Interface mutations in a nanobody designed against a Planktothricoides HPt domain-containing protein

Target, an HPt domain-containing protein from Planktothricoides (possibly a single domain of it): MINPHRWAEISGGDKAFEIKLLAIYLEQTEGYLADLKKGLINYYAVLVAKLAHQIKGASANVGIEDIAEIARSLQANAKSHHIKVADGLIGELNQLNSLLQQLKNYVADLKLRNGSSAEYREHLGKISRWQTT

Starting nanobody: QVQLVESGGGLVQAGGSLRLSCAASGSIFRIYAYGWYRQAPGKQRELVAAIWSDDDKNYADSVKGRFTISRDNAKNTVYLQMNSLKPGDTAVYYCNLFPDSDGVLRFYWGQGTQVTVSS

In silico complex, binder last:
């Protein structure tokens, strides 16, 4: 899910910084995903590939590796197939949507607990456990 | 696509002050945050201060009350006012920018400016 080394490089472990970064990432990536879904429904493979590339890039830059890998696969599949025969594209879209919802729930929980550094360190442990599933 | 120009570093006595500046130029669509980071020899780079587009600020515990981050949105410039400097503040200070460029969230880094605090 979140790469702890990349995250430490970006945020220095500051929980308020991480909450704000994740909120910006979620808002932008949800927008890309909504447009990607429209491209898939309308059989516009070029748009799907472009939006998957944007999701991949943003996710990799902030260290959300699971979403970046699915977006990479989605981009490659959209480039190499007629979009209307790609049942795997719909499956990958559903996986992206599920992971985004999990991340939204995590950020909401982190905001509720943002009164203690000890609680923040516990949340980092939850991210690591999340990454093992 | 984005260029960062840092200034204001130098040598200063303990207890003194410095003001760092960093101007961003190039293909800037949207700026979400500016940051100042520092790296001392043999240590990991650490976040010193950040300022967000909604004017929220973050400070490392080691600099709270001594350092102030600010920005001038018209000039795409971020500042770090460093007061009551200590020898432990000696480091290369890096400006960082979190922009939306080409619809891809990116972090851009400056080349750094040396701050040296003598006892």

The site was mostly helical. Target Ile10, Phe17, Leu21 and Ile24 formed a hydrophobic patch, covered by nanobody residues including Trp52 in CDR2, Phe98 and Phe107 in CDR3, and framework Tyr37 and Leu47. Beside it, target Lys20 paired with CDR2 Asp54 and Asp56, while the middle of CDR3 reached target Gln28, Tyr32 and the stretch from Gln54 to Asn61. Numbering is sequential along each chain and follows no antibody scheme.

All structures and binding outcomes here were computed, not measured. Each mutant was made from, and compared with, the best design so far, called the template.

Mutating nanobody tyrosine 32 to aspartate and aspartate 56 to serine was predicted to be damaging. The CDR1 tyrosine had rested on target Ile24, and Asp56 had formed a salt bridge with target Lys20. The new side chains seemed ill suited to those roles, but the mutant could not be placed reliably on the target, leaving its contacts unknown.

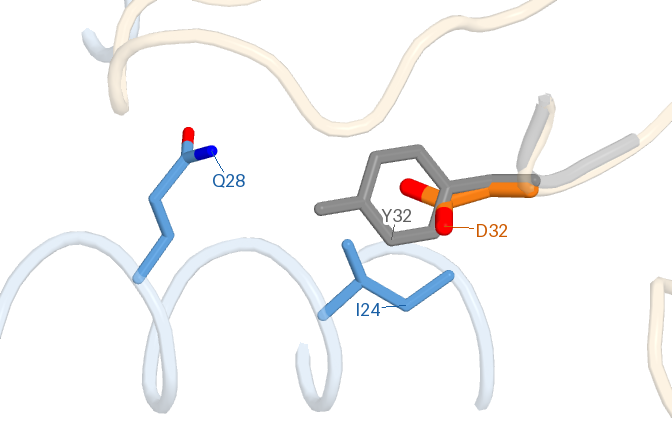
Nanobody tyrosine 32 to aspartate, overlaid on the template near target Ile24 and Gln28, with the old side chain gray, the new one orange and target residues blue. Throughout, dashed lines are the polar contacts of just the one model drawn; the text follows the consensus of the predictions, so the two can differ.

Tryptophan 52 to leucine with aspartate 102 to leucine scored below the template. The broad indole had spanned target Phe17, Lys20, Leu21 and Ile24, and the Asp102 backbone had hydrogen-bonded to target Gln54. Leucine probably could not cover as much of the patch, although no dependable model of the complex emerged.

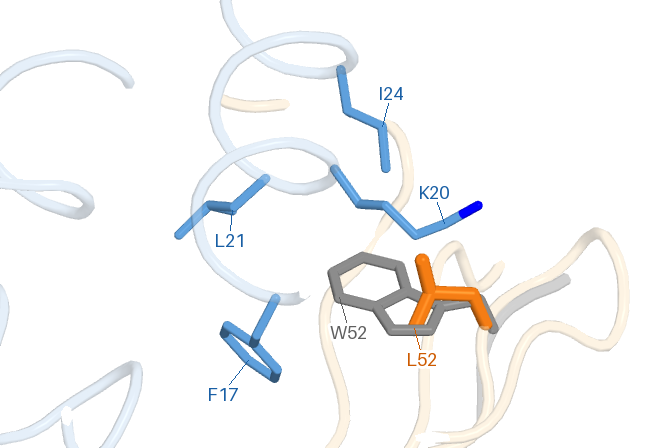
Tryptophan 52 to leucine, overlaid on the template beside target Phe17, Lys20, Leu21 and Ile24.

The mutant combining tryptophan 52 to phenylalanine and phenylalanine 107 to aspartate was predicted to bind worse. Phe107 had lain against target Ile10 and Leu21, nonpolar neighbours that would offer a carboxylate little compensation for shedding water. The smaller ring at 52 may also have mattered, but the binding geometry was uncertain.

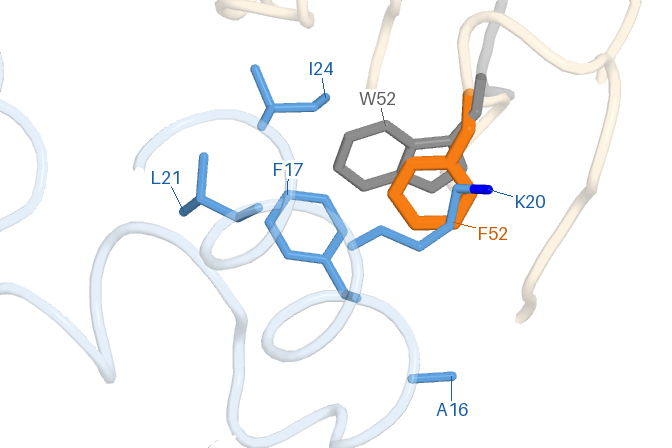
Tryptophan 52 to phenylalanine, superimposed on the template near target Phe17, Lys20, Leu21 and Ile24.

Changing nanobody tyrosine 32 to aspartate and glycine 103 to serine was predicted to weaken binding. The Gly103 backbone had hydrogen-bonded to the target's own Tyr32. Serine may have restricted the loop, or aspartate may have suited target Ile24 poorly; without a trustworthy placement, neither could be checked. The starting design remained the template.

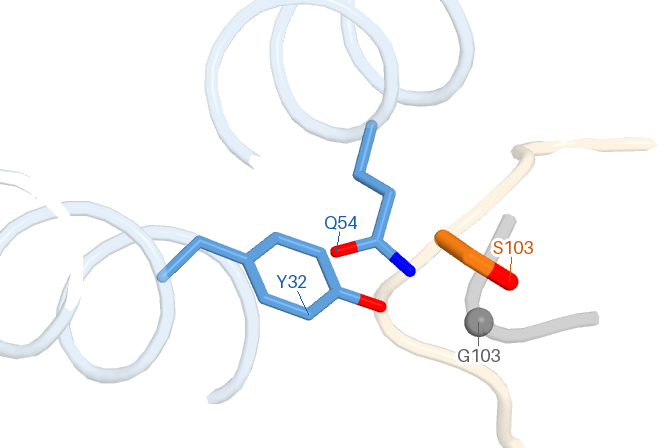
Glycine 103 to serine, overlaid on the template near target Tyr32 and Gln54.

With alanine 33 to methionine and serine 53 to aspartate, the modelled interface improved greatly. In CDR1, Ala33 had made no stable contact, whereas the longer, flexible methionine reached target Phe17. Neither residue at CDR2 position 53 engaged the target consistently. Nanobody Phe98 gained target Val62, while Leu105 lost target Tyr25 and ceded its backbone hydrogen bond with target Asn61 to Phe107. Fuller burial of Phe17 was a plausible cause, though the mutations were not tested separately. Both were carried forward.

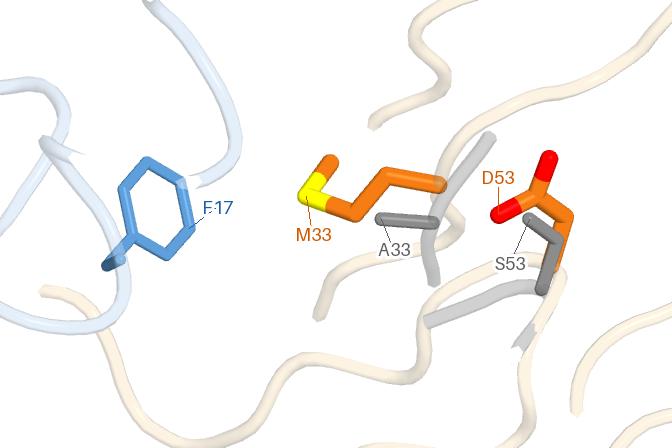
Alanine 33 to methionine and serine 53 to aspartate, with target Phe17.

Aspartate 54 to asparagine with valine 104 to isoleucine was predicted to be advantageous. Neutral Asn54 gave up the salt bridge and only grazed target Lys20. Ile104 lay on target Gln54 and Gly57 as valine had, and Leu105 recovered target Tyr25 and took back the Asn61 bond. The larger side chain may have fitted more snugly over Gly57, which leaves the helix surface open, but its share was not isolated. This mutant became the template.

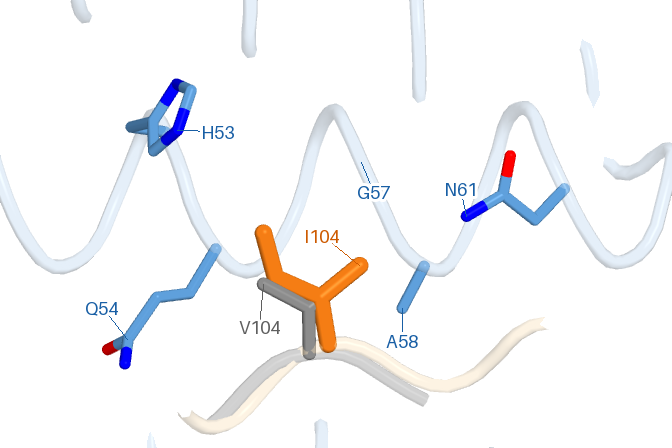
Valine 104 to isoleucine, with target His53, Gln54, Gly57, Ala58 and Asn61.

Proline 99 to valine, made alone, scored above the template and was kept. Neither residue at this CDR3 position held a steady contact with the target. Nearby, Ile104 gained target Ala58, and Arg106 lost a contact with target Asn61. The benefit was presumably indirect, with removal of proline's backbone constraint letting the loop settle differently.

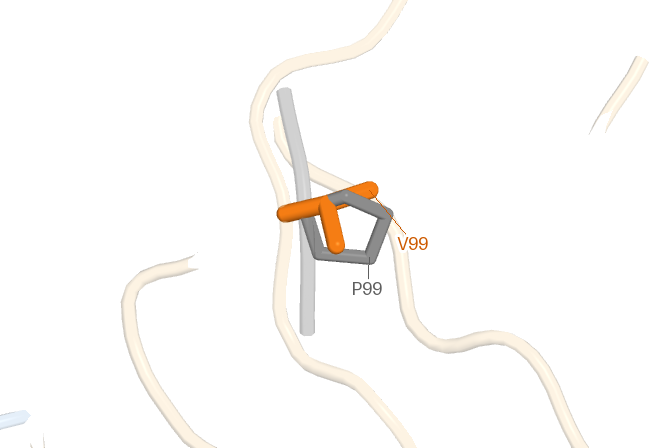
Proline 99 to valine, with no target residue near enough to be drawn.

Phenylalanine 98 to isoleucine with aspartate 102 to glycine was predicted to bind worse. The ring had bridged target Leu21, Ile24 and Val62, whereas isoleucine reached only Leu21. Nanobody Phe107 picked up Val62, but Ile104 lost target Ala58 and Leu105 lost target Gln28. Position 102 merely brushed target Gln54 in both designs, so reduced hydrophobic coverage seemed the likelier cause, although glycine could also have loosened the loop.

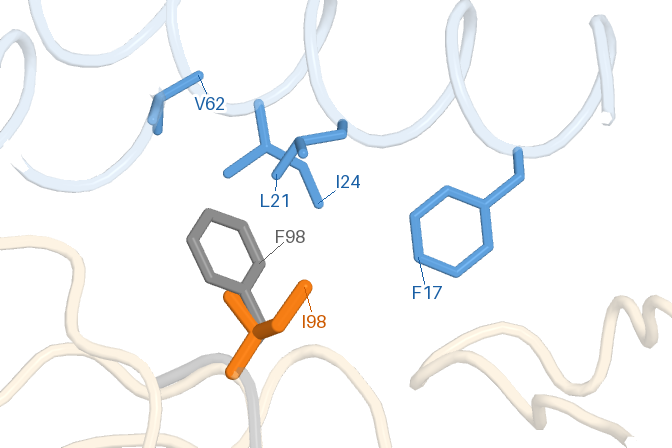
Phenylalanine 98 to isoleucine, with target Phe17, Leu21, Ile24 and Val62.

On mutation of aspartate 100 to asparagine and glycine 103 to proline, the modelled interface deteriorated sharply. Asn100 preserved the hydrogen bond to target Gln28. Pro103 leaned on target Gln54 and moved its backbone bond there from target Tyr32, while Ile104 lost Gln54 and Ala58 and contacts around target Asn61 were rearranged. The rigid proline may have reshaped the loop at its neighbour's expense.

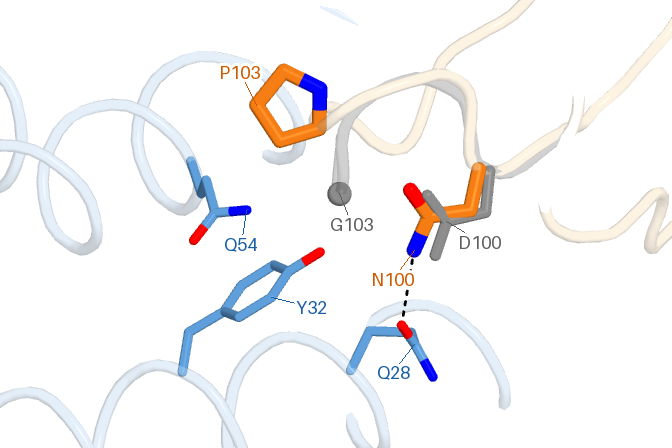
Glycine 103 to proline and aspartate 100 to asparagine, with target Gln28, Tyr32 and Gln54.

Aspartate 102 to tyrosine with glycine 103 to threonine scored far below the template. The new tyrosine found no lasting partner, and the backbone bond at 103 again switched from target Tyr32 to Gln54. Ile104 lost target Gln54, and both it and Leu105 lost target Ala58. The resemblance to the proline mutant suggested that the loop accommodated a side chain at 103 poorly.

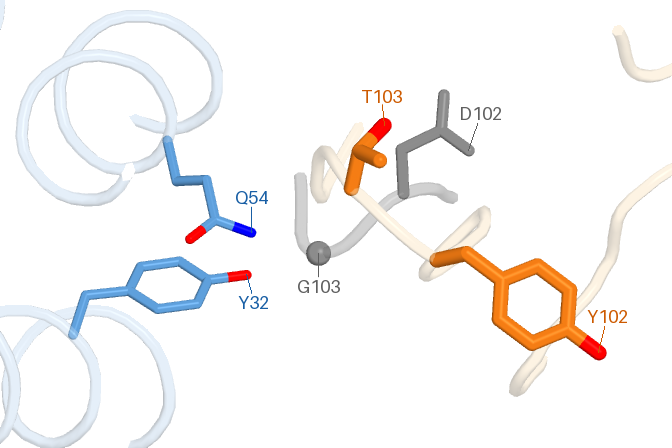
Glycine 103 to threonine and aspartate 102 to tyrosine, with target Tyr32 and Gln54.

Phenylalanine 98 to leucine with isoleucine 104 to threonine was predicted to be severely damaging. Like isoleucine before it, Leu98 held target Leu21 but missed Ile24 and Val62. The smaller, polar Thr104 only skimmed the target, where Ile104 had fitted against Gln54, Gly57 and Ala58. Thinning the nonpolar packing in two places probably explained the large effect.

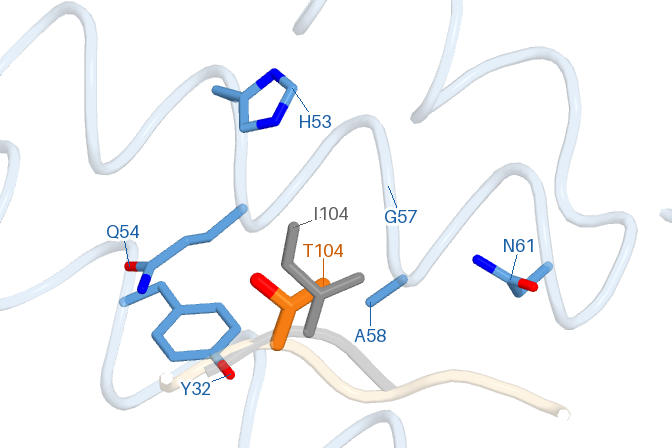
Isoleucine 104 to threonine, with target residues including Tyr32, Gln54, Gly57 and Ala58.

With nanobody tyrosine 32 changed to proline and glycine 103 to asparagine, the mutant was predicted to bind far worse. Pro32 still touched target Ile24, and Asn103 retained the backbone bond to target Tyr32. The losses lay elsewhere: nanobody Leu47, Asn58 and Leu105 parted from target Ser11, Asp14 and Ile24, respectively. Local contacts did not explain the result, though altered loop geometry may have shifted the whole nanobody.

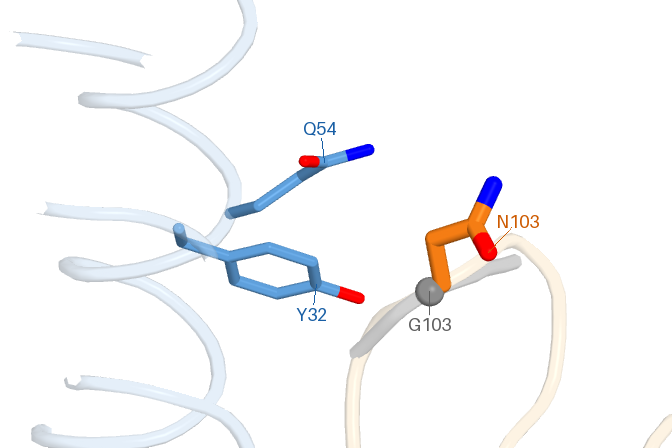
Glycine 103 to asparagine, with target Tyr32 and Gln54.

Asparagine 54 to aspartate with lysine 57 to threonine was predicted to be tolerated, with no clear gain, and the template stayed unchanged. Asp54 restored the salt bridge to target Lys20, CDR2 position 57 had no steady contact either way, and Ile104 lost target Ala58. The additional charge pair apparently contributed little, or was offset by the other changes.

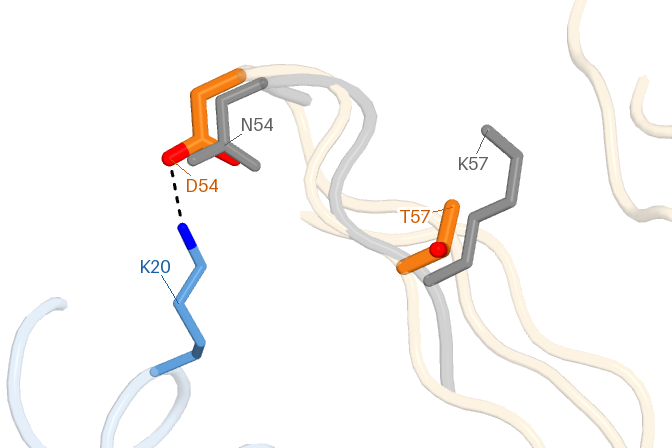
Asparagine 54 to aspartate and lysine 57 to threonine, with target Lys20.

Aspartate 56 to glutamate scored about level with the template and was not retained. The longer acid lost its salt bridge and most of its contact with target Lys20, but nanobody Asp53 paired with that lysine instead. Neighbouring CDR2 acids thus appeared able to stand in for one another.

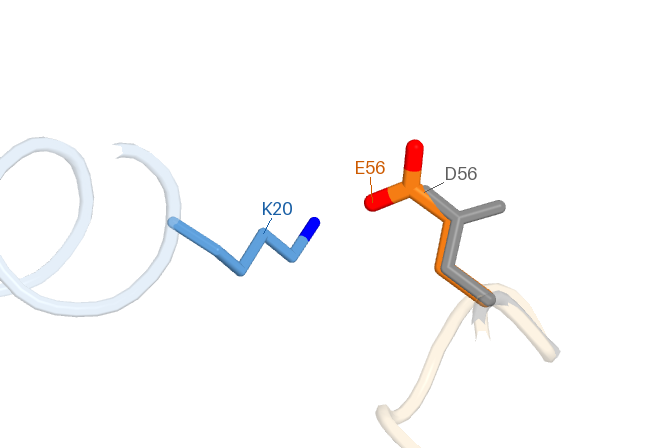
Aspartate 56 to glutamate, with target Lys20.

Methionine 33 to valine with tryptophan 52 to phenylalanine was predicted to be damaging. Val33 kept target Phe17 and added Leu21, which position 52 no longer reached. Nanobody Leu47, Asn58 and Ile104 lost packing against target Ser11, Asp14 and Ala58, respectively, while gains included a hydrogen bond from Asn58 to target Lys20. These mixed changes gave no simple explanation, although every mutant lacking Trp52 scored below its template.

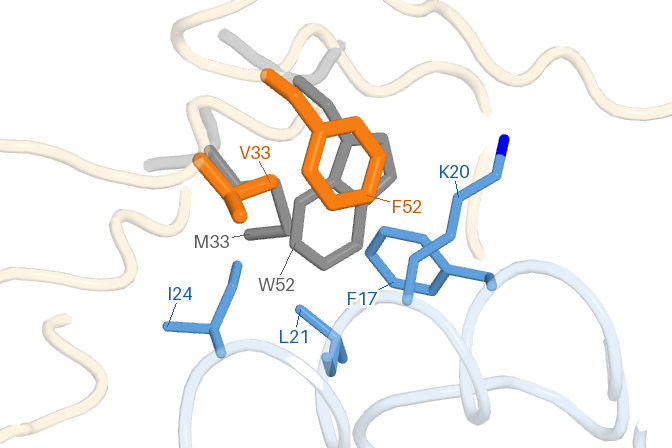
Tryptophan 52 to phenylalanine and methionine 33 to valine, with target Phe17, Lys20, Leu21 and Ile24.

The best design, predicted to bind far better than the start, combined alanine 33 to methionine, serine 53 to aspartate, aspartate 54 to asparagine, proline 99 to valine and valine 104 to isoleucine. Its interface was modelled with confidence.

Final nanobody: QVQLVESGGGLVQAGGSLRLSCAASGSIFRIYMYGWYRQAPGKQRELVAAIWDNDDKNYADSVKGRFTISRDNAKNTVYLQMNSLKPGDTAVYYCNLFVDSDGILRFYWGQGTQVTVSS

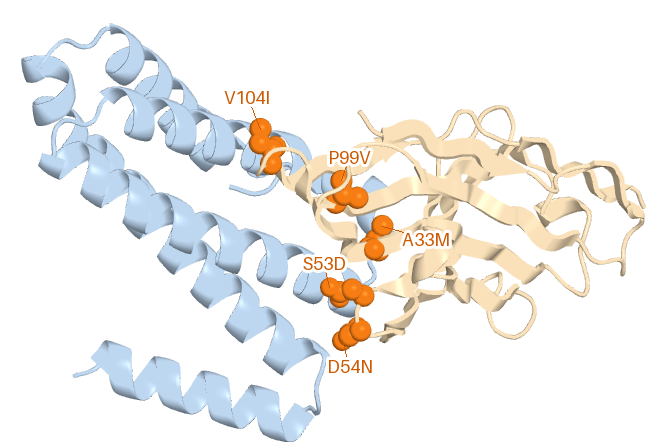
The final complex, with the target pale blue, the nanobody pale orange and side chains differing from the start as orange spheres.

Overall, the predictions favored broad nonpolar coverage of target Ile10, Phe17, Leu21 and Ile24, supplied by aromatics at nanobody positions 32, 37, 52, 98 and 107 and methionine at 33. In CDR3 they favored valine over proline at 99, a hydrogen-bonding residue at 100 for target Gln28, glycine at 103, and bulky aliphatic residues at 104 and 105 over target Gly57 and Ala58. One CDR2 acid paired with target Lys20 appeared sufficient. They disfavored shrinking Trp52 or Phe98, placing small polar or charged residues at 32, 104 or 107, and replacing Gly103, although each of these cautions rested on mutants that carried a second mutation.